Student: A tyrosine sits beside a phenylalanine in a loop of our target, the Brevibacillus NUDIX-family ADP-ribose pyrophosphatase YjhB. The target sequence is: MDLVFRTHEGVFNYRVAAVWIRSGRVLLHRLHSEQTWSLPGGRVAMGEDSRQSLSRELLEELGIKVKVGDLLWSVENFFTYAEQPYHEFGLYYLIDSEDTQIPDTDAAFYGAEGPRLIFQWTPLSQLPQTSLYPAFLRTALTDLPAHPRHLVVREP

The starting minibinder is: QIVGPSREQLLEMIESRIESLEESAGDGLPFDADAVRKAAKGATRDQLFIIRRALIQRLVAQMRAAQ

The predicted pose of the binder on its target:
């Protein structure tokens, strides 16, 4: 069961996200139906810790096994989605993998679940012009913190 | 152009995931691996995608059981 609470005042959810950087590129994903990018990941499940949830989400979405490394950020993220206010708690982890089933291509590619999710290795140099959310990632991904940092982010 | 795996890549991915499930389950594998291999040989690319997704879900179930 995903850790999400829907109320008349808005939605709270607990999310994990993967920072996977290879050869000057970061892996991003989007819904096929949407134009905005985010880091791969998903909601934390009841009874899983955040590292377990991130490993599970990447196995489901990409069909690959990953190593979950250092925590980079904990983020309180306030935004509007589908006309509802969201209050999101997010944990952002550095990841790596030796699994060769991940495409290493300039082209966007489908995930393991079908056409719903689109993935792309995006050059870090292109992030300022990329519709990537939360927006702080557009600069922060080029200067990863040495120690975990807590952030409060409010999106317009 | 958004790319997907070829039929040959899907066959390799399926075999790798069957082997992973066999290694962790030993004699307790809850499905007939050779029957899945046989079905994969005769499958279309779209059917192979479905087979791979099912094997991924079995790996997820193993991961959760080990926690």
């Amino acid at each position: 069961m995903d850790l999400v609470f829907r109320t008349h005042e808005g939605v709270f959810n607990y999310r994990v996200a993967a920072v996977w950087i290879r050869s000057g590129r970061v892996l991003l994903h989007r819904l096929h139906s949407e134009q905005t990018w985010s880091l791969p990941g998903g909601r934390v499940a009841m009874g899983e810790d955040s590292r377990q949830s991130l490993s599970r989400e990447l196995l489901e979405e990409l069909g690959i096994k990953v190593k979950v490394g250092d925590l980079l950020w904990s983020v309180e993220n306030f935004f509007t989605y589908a006309e509802q206010p969201y209050h999101e708690f997010g944990l952002y982890y550095l990841i790596d993998s030796e699994d060769t089933q991940i495409p290493d291509t300039d082209a966007a590619f489908y995930g393991a679940e079908g056409p719903r999710l689109i993935f792309q290795w995006t050059p870090l140099s292109q992030l300022p012009q990329t519709s990537l959310y939360p927006a702080f990632l557009r600069t922060a991904l080029t200067d990863l913190p040495a120690h975990p940092r807590h952030l409060v982010v409010r999106e317009p | 152009q958004i790319v997907g795996p070829s039929r040959e890549q899907l066959l390799e991915m399926i075999e790798s995931r069957i082997e992973s499930l066999e290694e962790s389950a030993g004699d307790g594998l809850p499905f007939d691996a050779d029957a899945v291999r046989k079905a994969a040989k005769g499958a279309t690319r779209d059917q192979l995608f479905i087979i791979r997704r099912a094997l991924i879900q079995r790996l997820v179930a193993q991961m959760r059981a080990a926690q």

How does it meet that tyrosine?

Tutor: The binder's N-terminal I2 and V3 lie along target A107 to Y110, the tyrosine. Binder helix 1 reaches target D99 and Q101, while helix 3 covers target L59, G63 and the loop around A112. All structures and outcomes here come from prediction, so they are plausible guesses rather than measurements. Each variant is compared with the best design so far, the parent.

Student: What happens with V3L and R52W in the binder?

Tutor: The variant scores far below the parent, which stays. Binder V3 touches target A107 and F109 and makes backbone hydrogen bonds with A108 and Y110. R52, in helix 3, hydrogen-bonds to target Q101 and the L62 backbone. The variant has no reliable placement, so contacts cannot tell us which mutation matters.

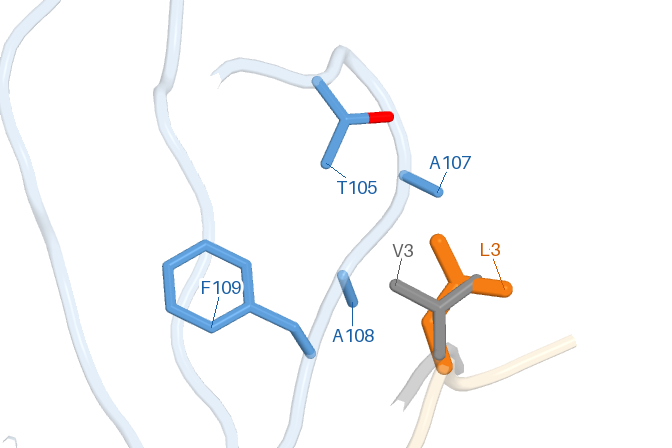
V3L near target A107, A108 and F109, with the old side chain gray, the new one orange and target residues blue. Throughout, dashed lines are the polar contacts of just the one model drawn; a bond that most other predictions lack is treated as absent in the text.

Student: And V3H with Q67V?

Tutor: The modelled interaction gets weaker, so neither is kept. H3 only grazes target A108 to Y110 and lacks valine's backbone bonds. Branched valine favors an extended chain, which may suit this pairing. At the binder's C-terminus, V67 touches target Q52 just as glutamine does.

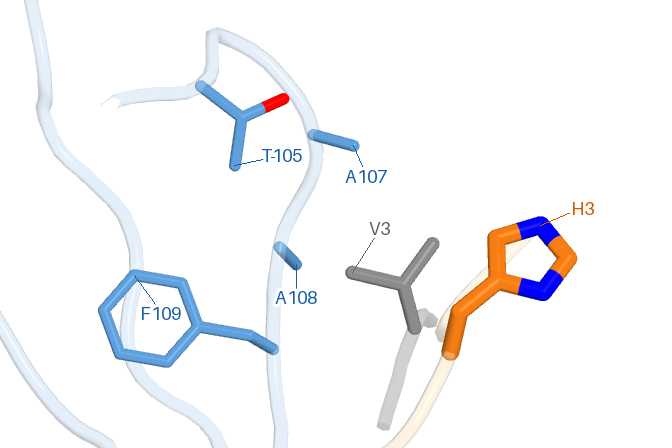
V3H with target A107, A108 and F109.

Student: What about R53Y and I56A in helix 3?

Tutor: They are expected to reduce affinity sharply, and the parent stands. Binder R53 rests against target E113, and I56 against target L59 and G63. Alanine might leave a gap there, but the variant's position is too uncertain to show new contacts.

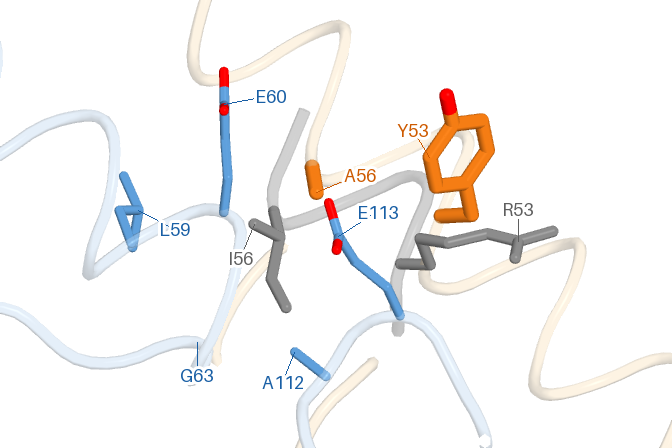
I56A and R53Y with target L59, G63, A112 and E113.

Student: How do P5W and S20D fare?

Tutor: The modelled interaction gets much stronger, and this becomes the parent. Neither original residue has a lasting contact. W5, in the N-terminal loop, now lies against target L62, Q101, I102 and P103 and hydrogen-bonds to the Y110 backbone. D20, in helix 1, forms a salt bridge with target K65. A broad ring on a largely nonpolar patch and a matched charge could both help, apparently outweighing the loss of binder R52's hydrogen bonds.

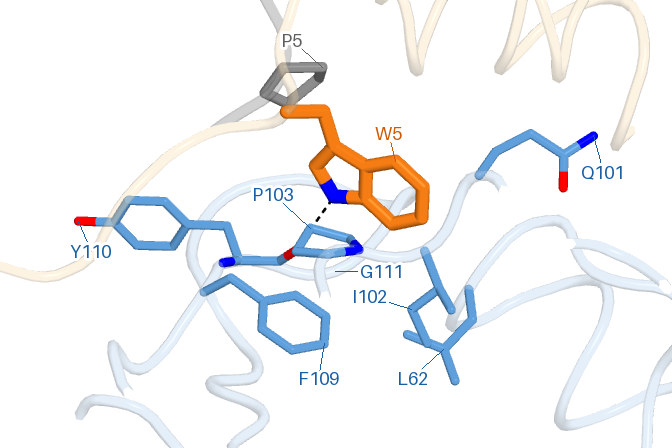
P5W among target L62, Q101, I102, P103 and Y110.

Student: What do D20R and F49M do?

Tutor: This variant scores well below the parent and is dropped. R20 finds a salt bridge with target D99, but puts a positive charge beside K65, aspartate's partner. In helix 3, M49 loses the hold that phenylalanine has on target A112 to G114. Repulsion, lost packing or both may be responsible.

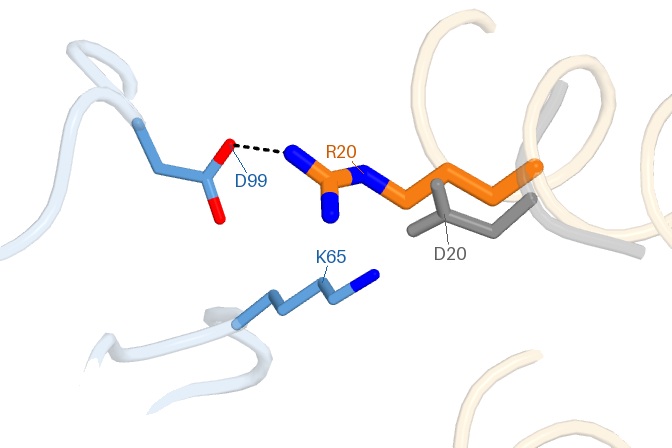
D20R with target K65 and D99.

Student: How about I2E with E12Q?

Tutor: They are expected to reduce affinity, so the parent remains. Binder I2 nestles among target A108, F109, Y110 and I118, whereas E2 makes no lasting contact, perhaps because a carboxylate prefers water. Binder V3 also loses its backbone bond to A108. In helix 1, Q12 only brushes target Q101, where E12 has both packing and a backbone hydrogen bond.

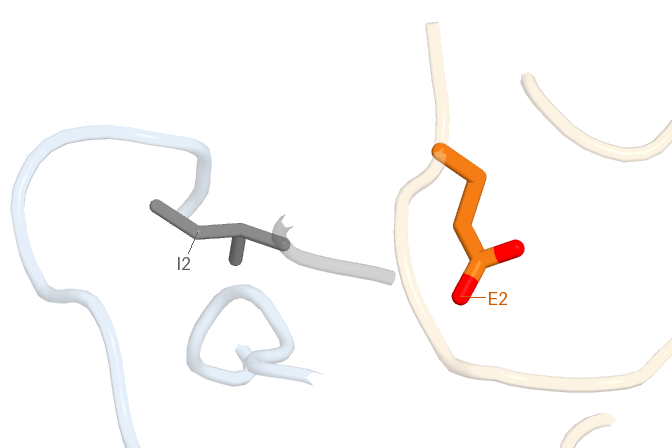
I2E, with the old binder laid onto the new pose and no target residue close enough to draw.

Student: And Q9E with E12P, both in helix 1?

Tutor: The modelled interaction weakens, and both are discarded. Binder Q9 lightly touches target Q101 to P103, while E9 only skims P103. P12 gives up the hydrogen bond and most contact with Q101. Proline lacks a backbone NH, so it may also disturb the helix.

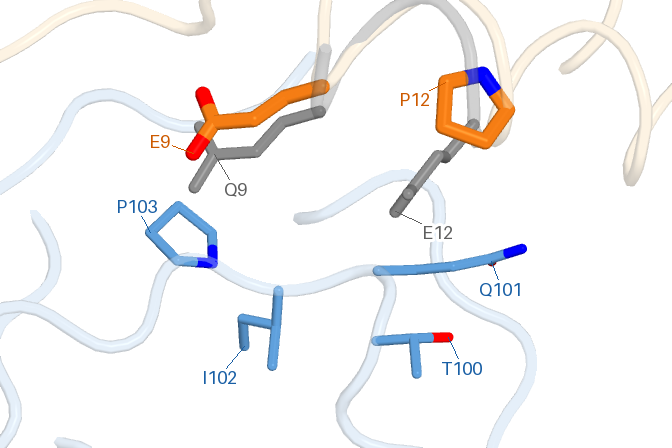
E12P and Q9E with target Q101, I102 and P103.

Student: What if I2E comes with R52H?

Tutor: The variant scores far below the parent, which is retained. E2 trades isoleucine's nonpolar patch for a faint touch on target A108, and binder V3 loses target F109. H52 only grazes target G63 and A112, whereas arginine rests against A112. Both regions seem to loosen.

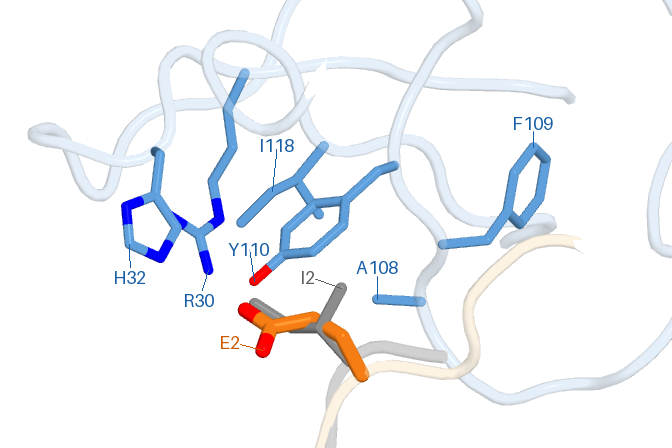
I2E with target A108, F109, Y110 and I118.

Student: What about R52W with V60L?

Tutor: They are expected to enhance affinity, and they give us a new parent. Binder W52 spreads across target L62, G63 and A112, where arginine reaches only A112. Glycine and alanine plausibly leave room for a flat ring. Further along helix 3, binder L60 keeps target L59 and E60 but loses R56. Tryptophan's wider coverage is a tempting explanation, though leucine may contribute. Its earlier result with V3L, in a different parent, evidently does not rule it out.

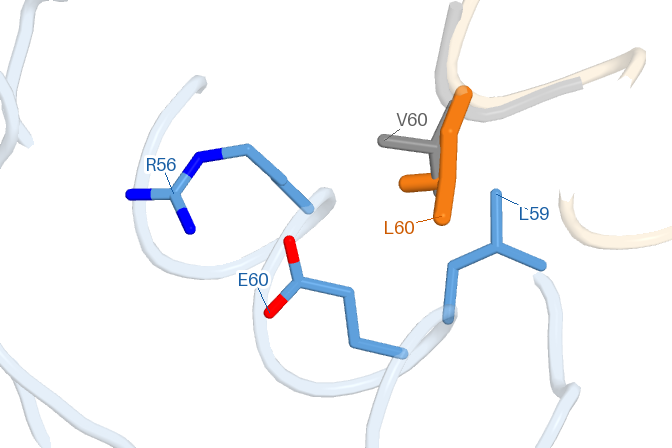
V60L with target R56, L59 and E60.

Student: How do I2T and E23K turn out?

Tutor: The modelled interaction gets weaker, so the parent is unchanged. Threonine is branched like isoleucine but smaller and polar, and T2 leaves the patch around target Y110. Binder V3 loses target F109 and its backbone bond to A108. In helix 1, K23 gives up glutamate's marginal contact with target K65, possibly through repulsion.

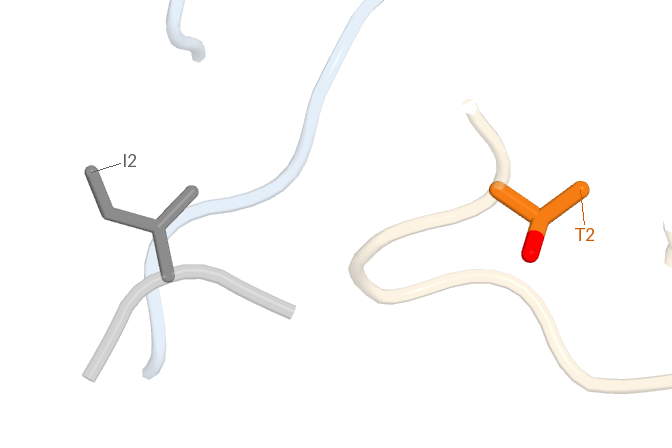
I2T, with the old binder laid onto the new pose and no target residue near enough to draw.

Student: And I2L with R53F?

Tutor: A large drop in affinity is predicted, and neither is carried forward. L2 keeps target A108, Y110 and I118 but misses F109. Binder R53 hydrogen-bonds to the target A112 backbone in this parent, while F53, with no side-chain donor, just brushes that residue. Losing the bond may matter, but so may leucine's different shape.

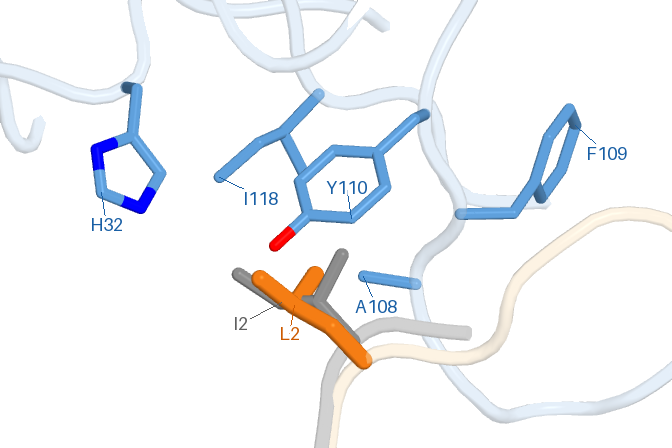
I2L with target A108, F109, Y110 and I118.

Student: What happens with G4Q and W5P?

Tutor: The variant scores far below the parent and is set aside. Q4 leans on target Y110, which glycine hardly reaches. P5, however, loses tryptophan's contacts with target I102 and P103 and its hydrogen bond to Y110. Binder Q9 also loses its bond to the target Q101 backbone. The missing ring seems the likelier cause.

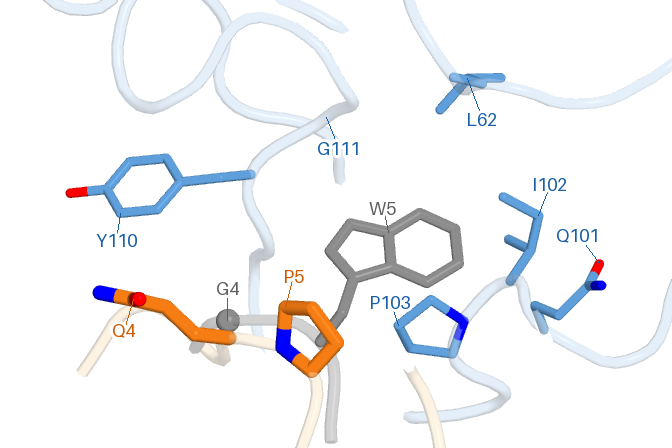
W5P and G4Q with target I102, P103 and Y110.

Student: What about G4R and E12A?

Tutor: The modelled interaction gets stronger, making this the parent. Binder R4 lies against target Y110, and arginine's long, flat-tipped side chain is a reasonable partner for an aromatic residue. A12 still touches target Q101, as glutamate does. The added contact may help, as may alanine's preference for helices, but their shares cannot be separated.

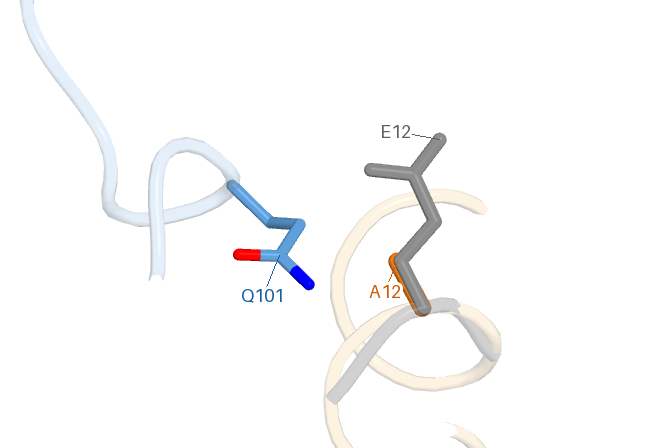
E12A beside target Q101.

Student: And W5P with A12E?

Tutor: They are expected to reduce affinity greatly, so we keep the parent. P5 again loses target I102, P103 and the Y110 bond, and binder Q9 loses its Q101 backbone bond. E12 touches Q101 more faintly than alanine does. Two large drops sharing W5P point toward tryptophan's importance, although each includes another mutation.

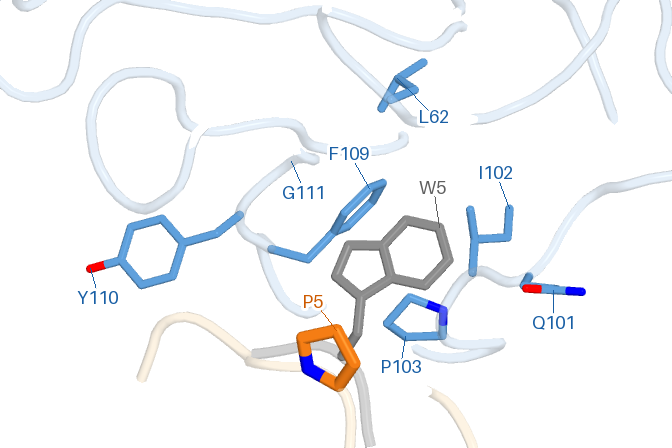
W5P with target I102, P103 and Y110.

Student: How does I2E fare alongside I56V?

Tutor: The modelled interaction becomes much weaker, and the parent stays. E2 keeps only a trace of contact with target A108, and binder R4 loses Y110. The smaller V56 still touches target L59 and G63. Binder W52 gains a hydrogen bond to the G63 backbone, apparently too little to compensate. The N-terminal losses look more telling, though valine could also fit less snugly.

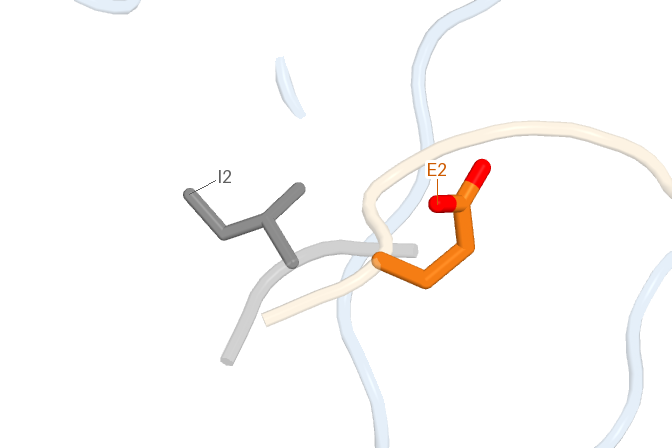
I2E, with the old binder laid onto the new pose and no target residue within drawing range.

Student: What about W52R and L60V?

Tutor: This variant scores below the parent and is not kept. Binder R52 retains target A112 but loses L62 and G63, while binder V60 regains target R56. Binder R53 also loses its bond to A112. Undoing the pair supports its predicted benefit, without dividing the credit.

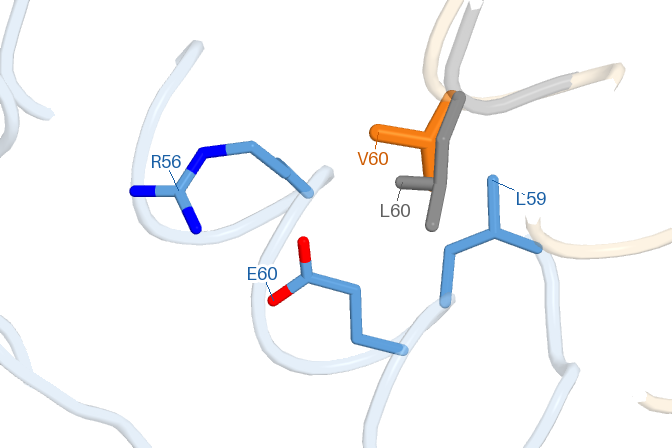
L60V with target R56, L59 and E60.

Student: Which design is best overall?

Tutor: The one carrying G4R, P5W, E12A, S20D, R52W and V60L. It scores far above the start and has a confidently predicted interface. Its sequence is: QIVRWSREQLLAMIESRIEDLEESAGDGLPFDADAVRKAAKGATRDQLFIIWRALIQRLLAQMRAAQ

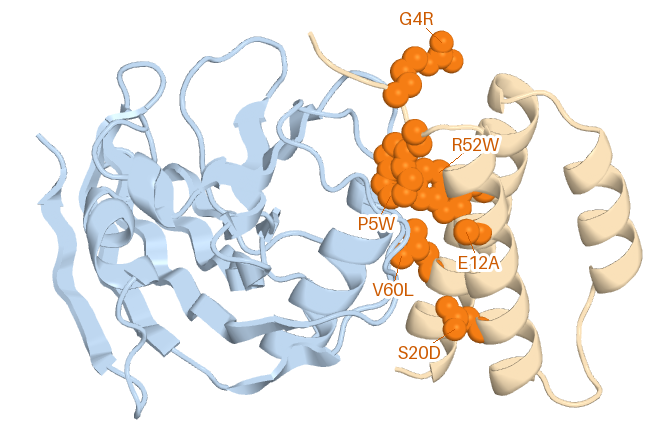
The final complex, with the target pale blue, the binder pale orange and side chains that differ from the start as orange spheres.

Student: So what does this target want from a binder?

Tutor: The predictions favor an extended N-terminus along target A107 to Y110, with nonpolar, branched I2 and V3, and R4 against the tyrosine. They favor tryptophan at binder position 5, covering target I102 and P103 and bonding to the Y110 backbone. In helix 1, they favor small A12 beside target Q101, and opposite charges pairing binder D20 with target K65 and binder R17 with target D99, though R17 is never varied. In helix 3, they favor aromatic F49 and W52 near target A112, a hydrogen-bond donor at 53, and aliphatic I56 and L60 against target L59.

They disfavor variants with polar residues at binder position 2, proline at 5 or 12, a positive charge facing target K65, aromatics at 53 or smaller side chains at 56. Even leucine at 2 or 3 warrants caution. Since every mutation comes with a partner, each single-position preference remains an inference.